Designing a minibinder for a Bifidobacterium antitoxin SocA-like Panacea domain-containing protein

Target sequence: MDDVTKEEVDSLEGVGINPTYVANSILRRAFTESIPITPMKLQKLLFFVTCLYQRATRRHLLTESFQPWKYGPVCAAVYDEFKTFGAQPIDRYATDARGLATAVNEAQAPAFAGALDTVWRSMKHCGAVELSRLTHVPGSSWSKAIADHRDFIDNAVMADDHTFDCMLREPKR

Starting binder: GIKMKKNIDTMDEVKAFEDNTYWQLERVTDPEEERQLEVLKEIAEEALETGKVTPEHRKTVDEILG

Backbone model:
């Protein structure tokens, strides 16, 4: 399994971060714990991390918005990166032209680290289909985007989306 | 035709099979392939609910996937 070759994003302030860096942060957890992540599962985990980060901070996590696809939210940049795996587990990081893999520096991004930790703890063993169904519940940010025929899921609506909270697990004391 | 692995001998394989039907349904454009994928998806969902793959399930998978 490939290692992260570069780890640094100084701050998540401003317009957000390259979605593949967040994807790599998720994949690092998955590779470390030997939990298989398919492209569909990665998209759903990315979406829930984004929701929780934006709920906590009222800032955009990513440089682009999710699209409301038939089976749930999709970030196009991450889709294009990993689509060749199809329904198979992803076995590498996203890399730049030089072959370097970048992930978010969790120590310097505590709100991001908290969101990632909550999603990973709560959902790491969930199947991709289960997570997809969770995005479809009435009142969810995905459902609202579908109902309004939107090309993108509104980030403010994602920040206010509590429809998946029943799945969230608190850290051990 | 539909291209996917037929392996459905364990529940882990059925879960992977189900994931593949969802992946392909997102991308499918041919109405007949869409109908076939919906049938495969239903088979996977039923097998996961009951914990077993029936002979009728296997026959249908073989008919669709060859």

All structures here are computed, and every verdict on binding comes from a prediction of the interface, not from a measurement.

1. Q: In the binder's first helix, Glu18 rests on target Val129 and forms a salt bridge with target Arg133. Binder Tyr22 lies against the target's Met40, Tyr71 and Val129 and hydrogen-bonds to Arg133. Is Glu18Gln with Tyr22His positive, negative or null for affinity?

A: Strongly negative, by prediction, so the starting design remains the reference, the best so far. The variant cannot be placed reliably on the target. Glutamine lacks the charge and histidine is shorter than tyrosine, so either could loosen the hold on Arg133.

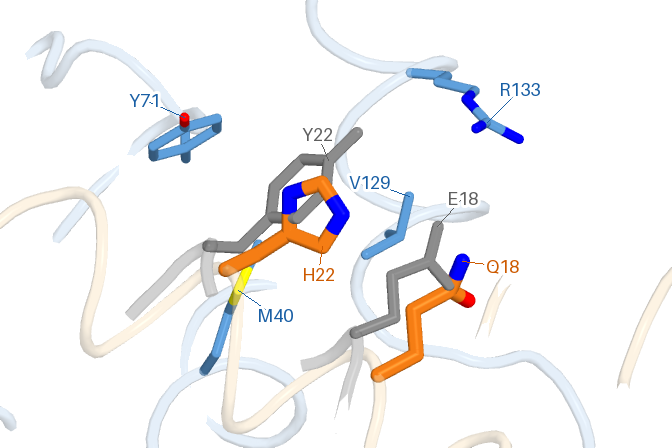
Tyr22His and Glu18Gln by target Met40, Tyr71, Val129 and Arg133, with old side chains gray, new ones orange and target residues blue. The close-ups each come from a single predicted structure, whose polar contacts are dashed; the text goes by what most predictions agree on, which may be fewer bonds.

2. Q: Binder Glu26, in the first helix, lies along the target loop Trp69, Lys70 and Tyr71, hydrogen-bonding to the backbone of the last two. Binder Glu34, in the second helix, pairs with Lys70. Would you expect Glu26Gln with Glu34Asp to help engagement?

A: No, it should hinder it greatly, and no dependable complex emerges. Backbone NH groups suit a carboxylate, which glutamine imitates imperfectly, and aspartate may fall short of the lysine.

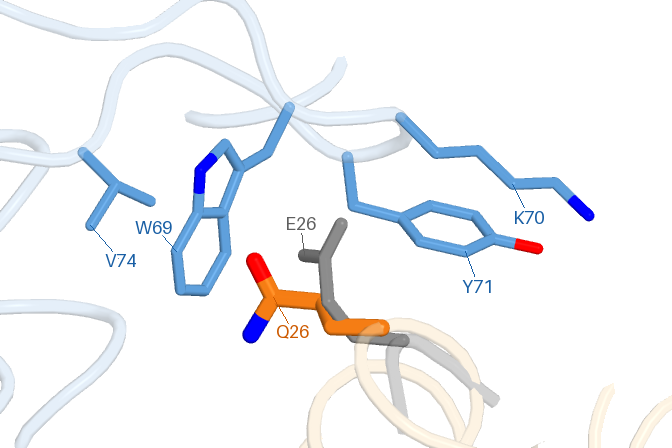
Glu26Gln beside target Trp69, Lys70, Tyr71 and Val74.

3. Q: How does replacing those same loop-binding glutamates, through Glu26Tyr and Glu34Tyr, affect recognition?

A: Predicted recognition suffers badly, and the binder's position becomes uncertain. Bulky neutral rings probably cannot substitute for acids facing a lysine and exposed backbone.

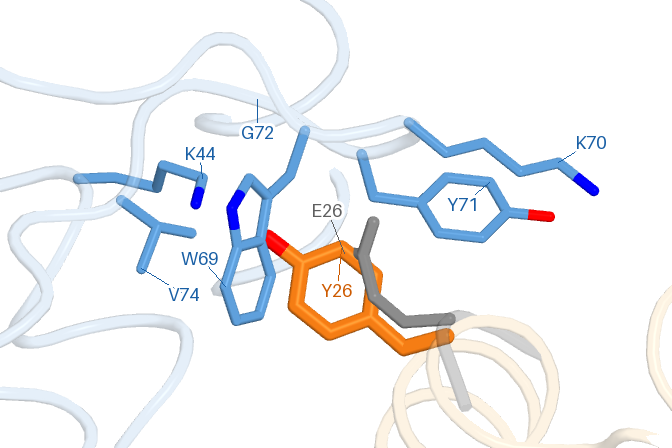
Glu26Tyr, overlaid on the reference pose, near target Trp69, Lys70 and Tyr71.

4. Q: Binder Leu25 leans on target Tyr71, next to Glu26 and its backbone bonds. What do Leu25Val and Glu26Ala do to affinity?

A: They lower it sharply in the prediction, with no trustworthy placement. Alanine's side chain cannot hydrogen-bond, and valine is shorter than leucine and less suited to a helix. Either may contribute.

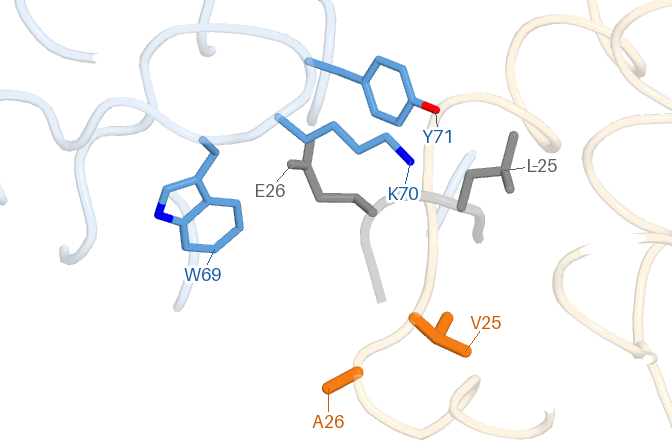
Glu26Ala and Leu25Val, overlaid on the reference pose, by target Trp69, Lys70 and Tyr71.

5. Q: Binder Tyr22 hydrogen-bonds to target Arg133, and binder Glu26 to the target's loop backbone. Any binding penalty from Tyr22Phe with Glu26Phe?

A: Yes, a large predicted penalty, and the docking is unresolved. Phenylalanine offers hydrophobic surface but no polar group, so the likely cost is hydrogen bonding at both sites.

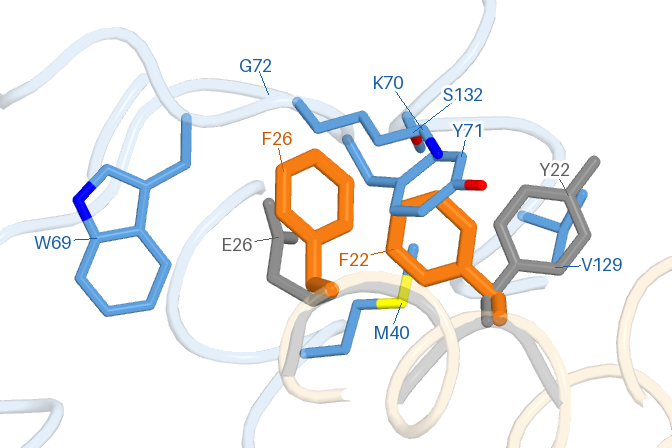
Glu26Phe and Tyr22Phe, overlaid on the reference pose, near target Met40, Trp69, Tyr71 and Val129.

6. Q: Binder Asp19, in the first helix, only grazes target Thr38, Ala87, Ala128 and Val129, while binder Tyr22 nestles against target Met40, Tyr71 and Val129. How would you rate Asp19Met with Tyr22Met?

A: Very negative, most likely, with no credible bound arrangement. Flexible methionine probably replaces neither the flat ring nor the hydroxyl of Tyr22. The share due to position 19 is unknown.

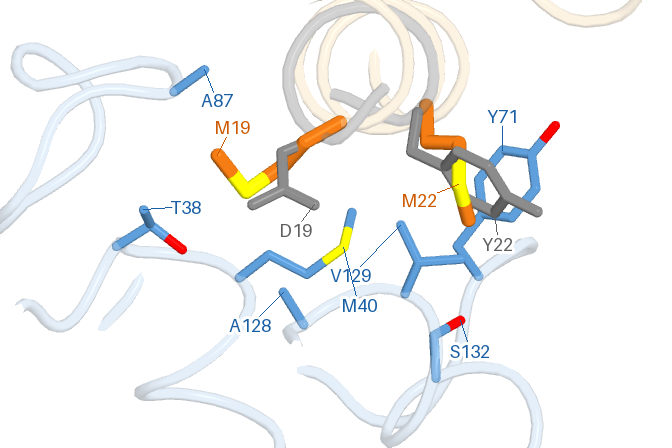
Tyr22Met and Asp19Met among target Thr38, Met40, Tyr71, Ala128 and Val129.

7. Q: Target Arg133 takes a hydrogen bond from binder Tyr22 and a salt bridge from Glu45 in the binder's second helix. Should Tyr22Ala with Glu45Met help engagement?

A: No, it is expected to hinder it severely, and the model cannot settle on a complex. Neither replacement can bond to the arginine, and alanine presumably leaves a gap where the ring sat.

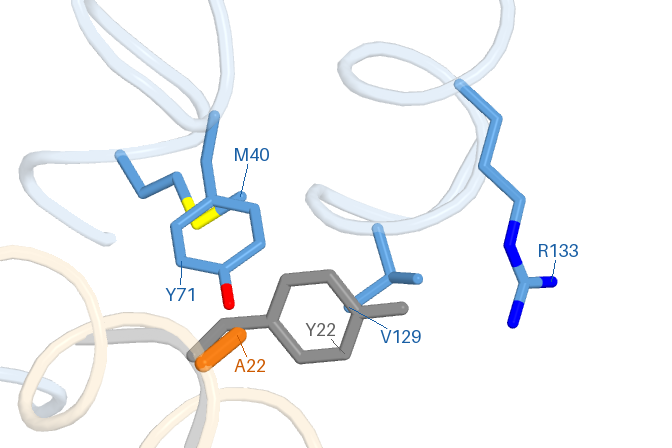
Tyr22Ala, overlaid on the reference pose, facing target Met40, Tyr71, Val129 and Arg133.

8. Q: Binder Asp19 skims the target near Thr38, and binder Glu26 grips the backbone of target Lys70 and Tyr71. Could you explain the effect of Asp19Glu with Glu26Phe on recognition?

A: Predicted recognition suffers, though a defined complex survives. Glu19 hydrogen-bonds to target Thr38 and lies against it and Ala128, while Phe26 meets target Trp69, Tyr71 and Val74. Target Tyr71 also gains a hydrogen bond from binder Glu38 and contact with binder Lys41. These gains apparently fail to repay the lost backbone bonds.

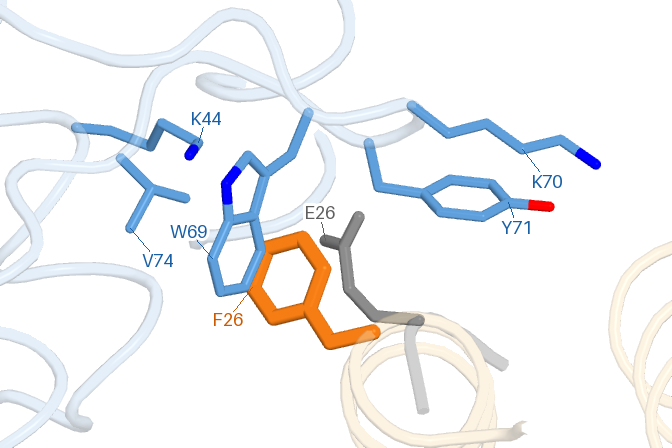
Glu26Phe beside target Trp69, Lys70, Tyr71 and Val74.

9. Q: Binder Arg27, in the first helix, hydrogen-bonds to target Tyr79, and binder Tyr22 spans target Met40, Tyr71, Val129 and Arg133. What do Tyr22Ser and Arg27Val do to affinity?

A: They lower predicted affinity steeply, leaving the binding mode in doubt. Serine keeps a hydroxyl but is probably too short to deliver it to Arg133, and valine has nothing to bond with Tyr79.

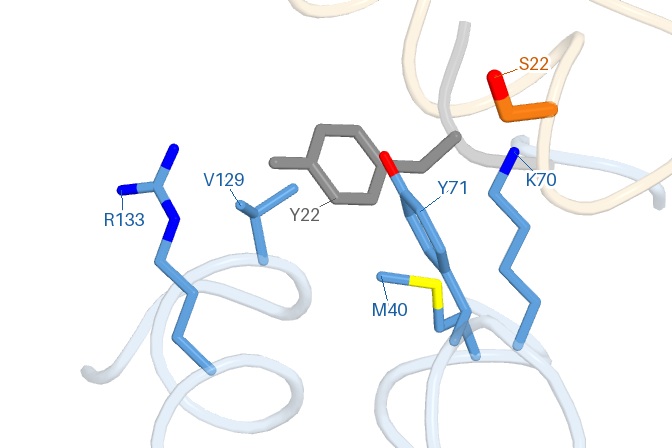
Tyr22Ser facing target Met40, Tyr71, Val129 and Arg133.

10. Q: Binder Glu26 reaches the backbone of target Lys70 and Tyr71, residues that binder Glu38 just brushes from the second helix. Any penalty from Glu26Asp with Glu38Arg?

A: Yes, a heavy one in the model, with no reliable docking. Aspartate keeps the charge but may lack the reach, and arginine brings positive charge near Lys70. The two effects cannot be separated.

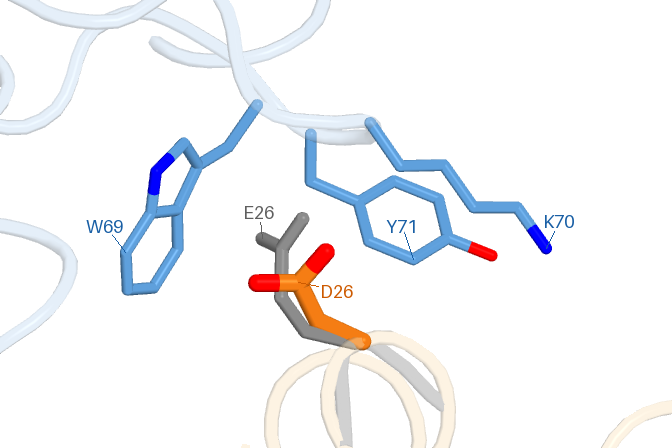
Glu26Asp, overlaid on the reference pose, by target Trp69, Lys70 and Tyr71.

11. Q: With binder Glu26 holding the target loop and binder Glu45 pairing with target Arg133, is Glu26Val with Glu45Gln positive, negative or null?

A: Strongly negative, most likely, and the placement is doubtful. Valine cannot make the backbone bonds and glutamine cannot form a salt bridge, so both sites plausibly weaken.

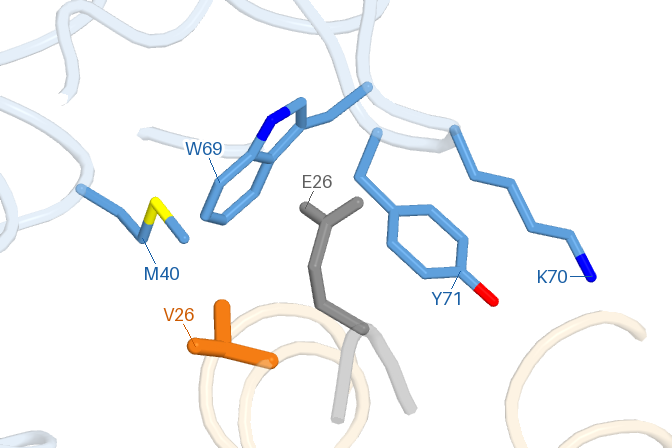
Glu26Val near target Met40, Trp69, Lys70 and Tyr71.

12. Q: Binder Thr21, in the first helix, and Glu42, in the second, have no lasting contact with the target. Would you expect Thr21Val with Glu42Lys to help engagement?

A: Yes, it should help, and this variant becomes the reference, carrying both mutations forward. Neither new residue touches the target steadily, so contacts do not explain the gain. An effect on the binder's own fold or charge is possible.

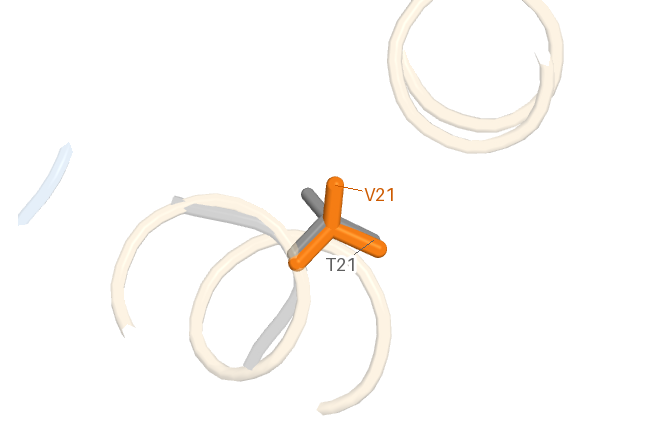
Thr21Val, with no target residue close enough to draw.

13. Q: Binder Leu25 contacts target Tyr71, and binder Arg27 bonds to target Tyr79. What happens to recognition with Leu25Val and Arg27Trp?

A: It suffers greatly in the prediction, which finds no convincing complex. Rigid tryptophan may be unable to reproduce arginine's long polar reach, and valine may cover Tyr71 less well.

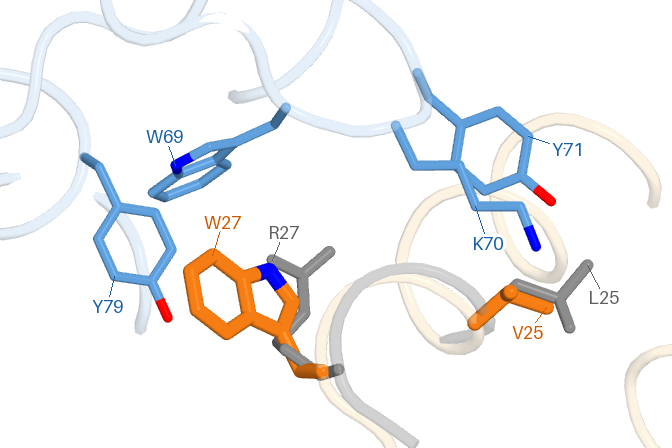
Arg27Trp and Leu25Val near target Trp69, Lys70, Tyr71 and Tyr79.

14. Q: Binder Glu26 touches target Trp69 and Tyr71 and bonds to the loop's backbone, while neighbouring Arg27 bonds to target Tyr79. What do Glu26Pro and Arg27Lys do to affinity?

A: They are predicted to lower it drastically, with no secure placement. Proline removes the carboxylate and tends to disrupt helices, which could mask any effect of the milder lysine mutation.

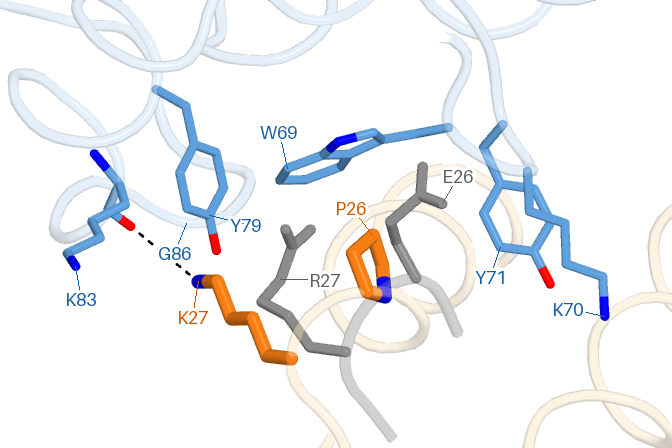
Glu26Pro and Arg27Lys near target Trp69, Lys70, Tyr71 and Tyr79.

15. Q: In the binder's second helix, Lys41 lightly touches target Tyr71 and Glu45 pairs with target Arg133. Any penalty from Lys41Tyr with Glu45Tyr?

A: Yes, a large computed penalty, and the bound arrangement is unclear. Tyrosine cannot keep the salt bridge, and the added rings may crowd the interface.

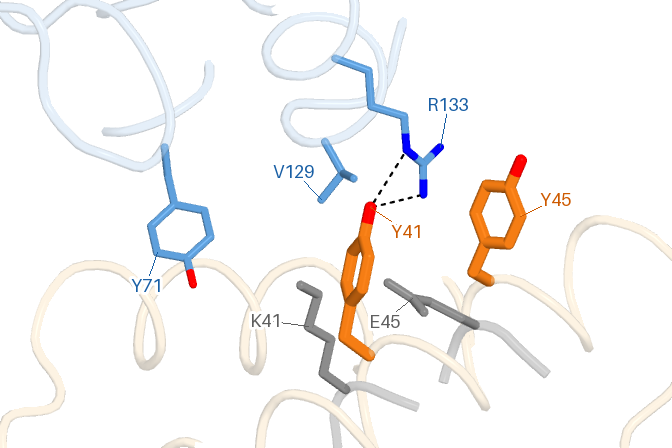
Lys41Tyr and Glu45Tyr by target Tyr71, Val129 and Arg133.

16. Q: Binder Tyr22 sits against target Met40, Tyr71 and Val129 and bonds to Arg133, whereas binder Thr50 makes no steady target contact. How would you rate Tyr22Phe with Thr50Ser?

A: Strongly negative, by prediction. Phe22 keeps the ring contacts but loses the hydrogen bond, and Ser50 stays clear of the target. This points to the tyrosine hydroxyl, although an indirect effect of Ser50 is not excluded.

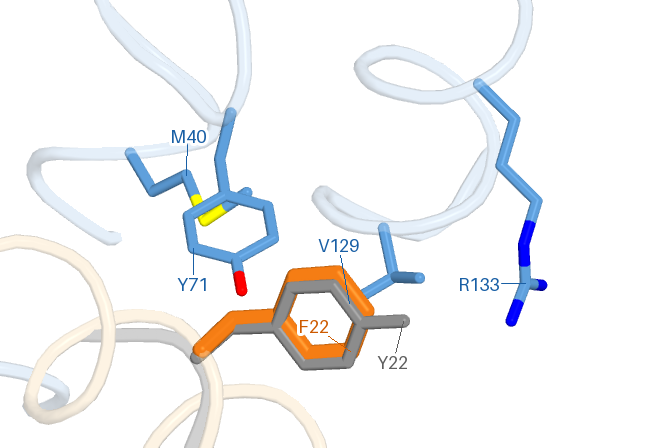
Tyr22Phe among target Met40, Tyr71, Val129 and Arg133.

17. Q: Binder Lys3, in a loop, has no persistent target contact, and binder Asp19 only skims target Ala87, Ala128 and Val129. Should Lys3Asn with Asp19Glu help engagement?

A: Yes, it should help greatly, and both mutations join the reference. Asn3 remains off the interface, while Glu19 hydrogen-bonds to target Thr38 and nestles against it and Ala128. Glutamate's extra length is the likelier cause, though it is not tested alone. The same contacts appear in variant 8, where losing Glu26 probably outweighs them.

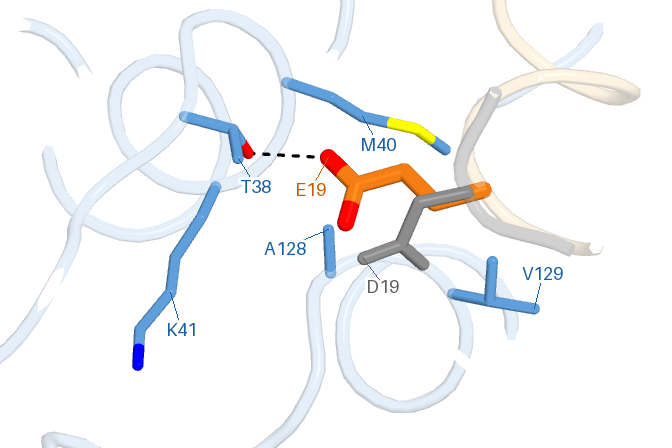
Asp19Glu near target Thr38, Met40, Lys41, Ala128 and Val129.

18. Q: Binder Glu19 now bonds to target Thr38, and binder Glu45 still pairs with target Arg133. How do Glu19Arg and Glu45Leu affect recognition?

A: Modelled recognition suffers severely, and the binder finds no dependable position. Leucine forfeits the salt bridge, while arginine may fit poorly by Thr38 and be repelled by nearby target Lys41.

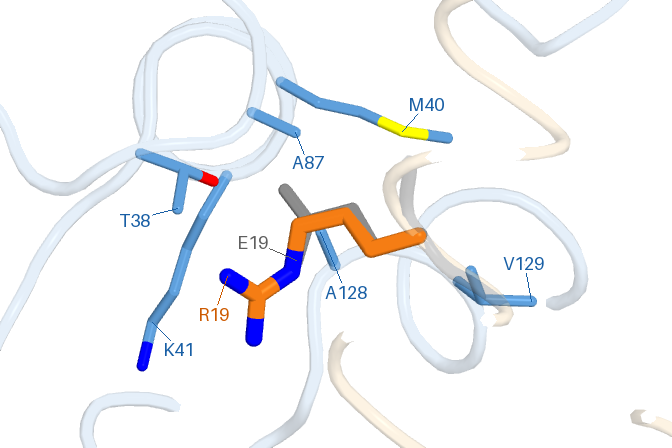
Glu19Arg, overlaid on the reference pose, near target Thr38, Lys41, Ala128 and Val129.

19. Q: Binder Glu18 contacts target Val129 and pairs with Arg133, and binder Glu19 engages target Thr38 and Ala128. What do Glu18Arg and Glu19Asp do to affinity?

A: They lower predicted affinity, and the reference stands. Arg18 keeps the Val129 contact and gains a salt bridge with target Glu130, but sits close to the like charge of Arg133. Asp19 merely grazes target Ala87 and Val129, and binder Glu26 loses its bond to the target's Lys70 backbone. The new bridge seems too little compensation.

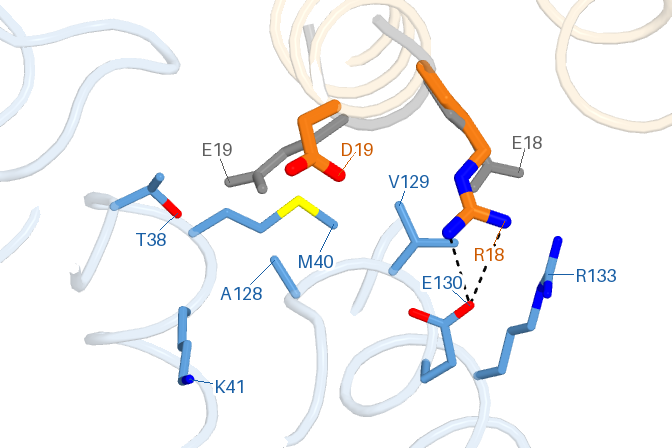
Glu19Asp and Glu18Arg near target Thr38, Val129, Glu130 and Arg133.

The best design overall is variant 17, which carries Lys3Asn, Asp19Glu, Thr21Val and Glu42Lys. It is predicted to bind far better than the starting design, with a confidently modelled interface.

Final binder: GINMKKNIDTMDEVKAFEENVYWQLERVTDPEEERQLEVLKKIAEEALETGKVTPEHRKTVDEILG

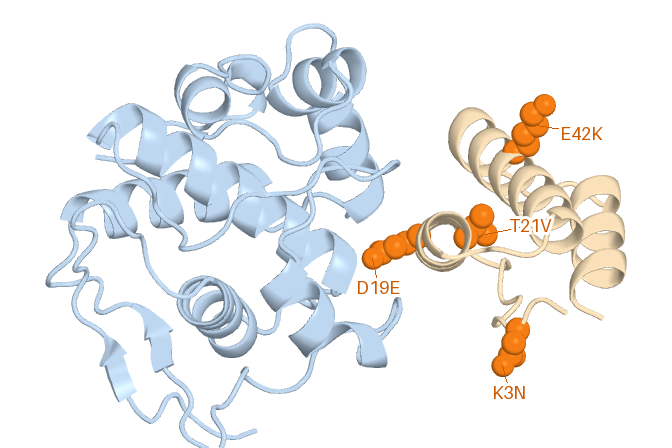
The whole final complex, with the target pale blue, the binder pale orange and side chains that differ from the start as orange spheres.

The predictions favor a binder whose first helix carries most of the interface. Position 22 wants tyrosine, with its ring against target Met40, Tyr71 and Val129 and its hydroxyl at Arg133. Position 26 wants glutamate for the backbone of the target's Trp69 to Tyr71 loop, and position 19 wants glutamate, long enough to reach target Thr38. Binder Leu25 and Arg27 are best kept for target Tyr71 and Tyr79, respectively. Binder Trp23 lies against target Pro39, Tyr79, Lys83 and Gly86, and binder Asn20 against target Ala87, but neither is mutated, so their needs are untested.

The predictions also favor acids facing the target's positive charges: binder Glu18 and Glu45 at Arg133, and binder Glu38 at Lys70, taking the role Glu34 has at the start. They disfavor shortening, neutralising or reversing these interface glutamates, and trading hydrogen bonds for hydrophobic bulk. Because every variant pairs mutations, each preference for a single position remains an inference.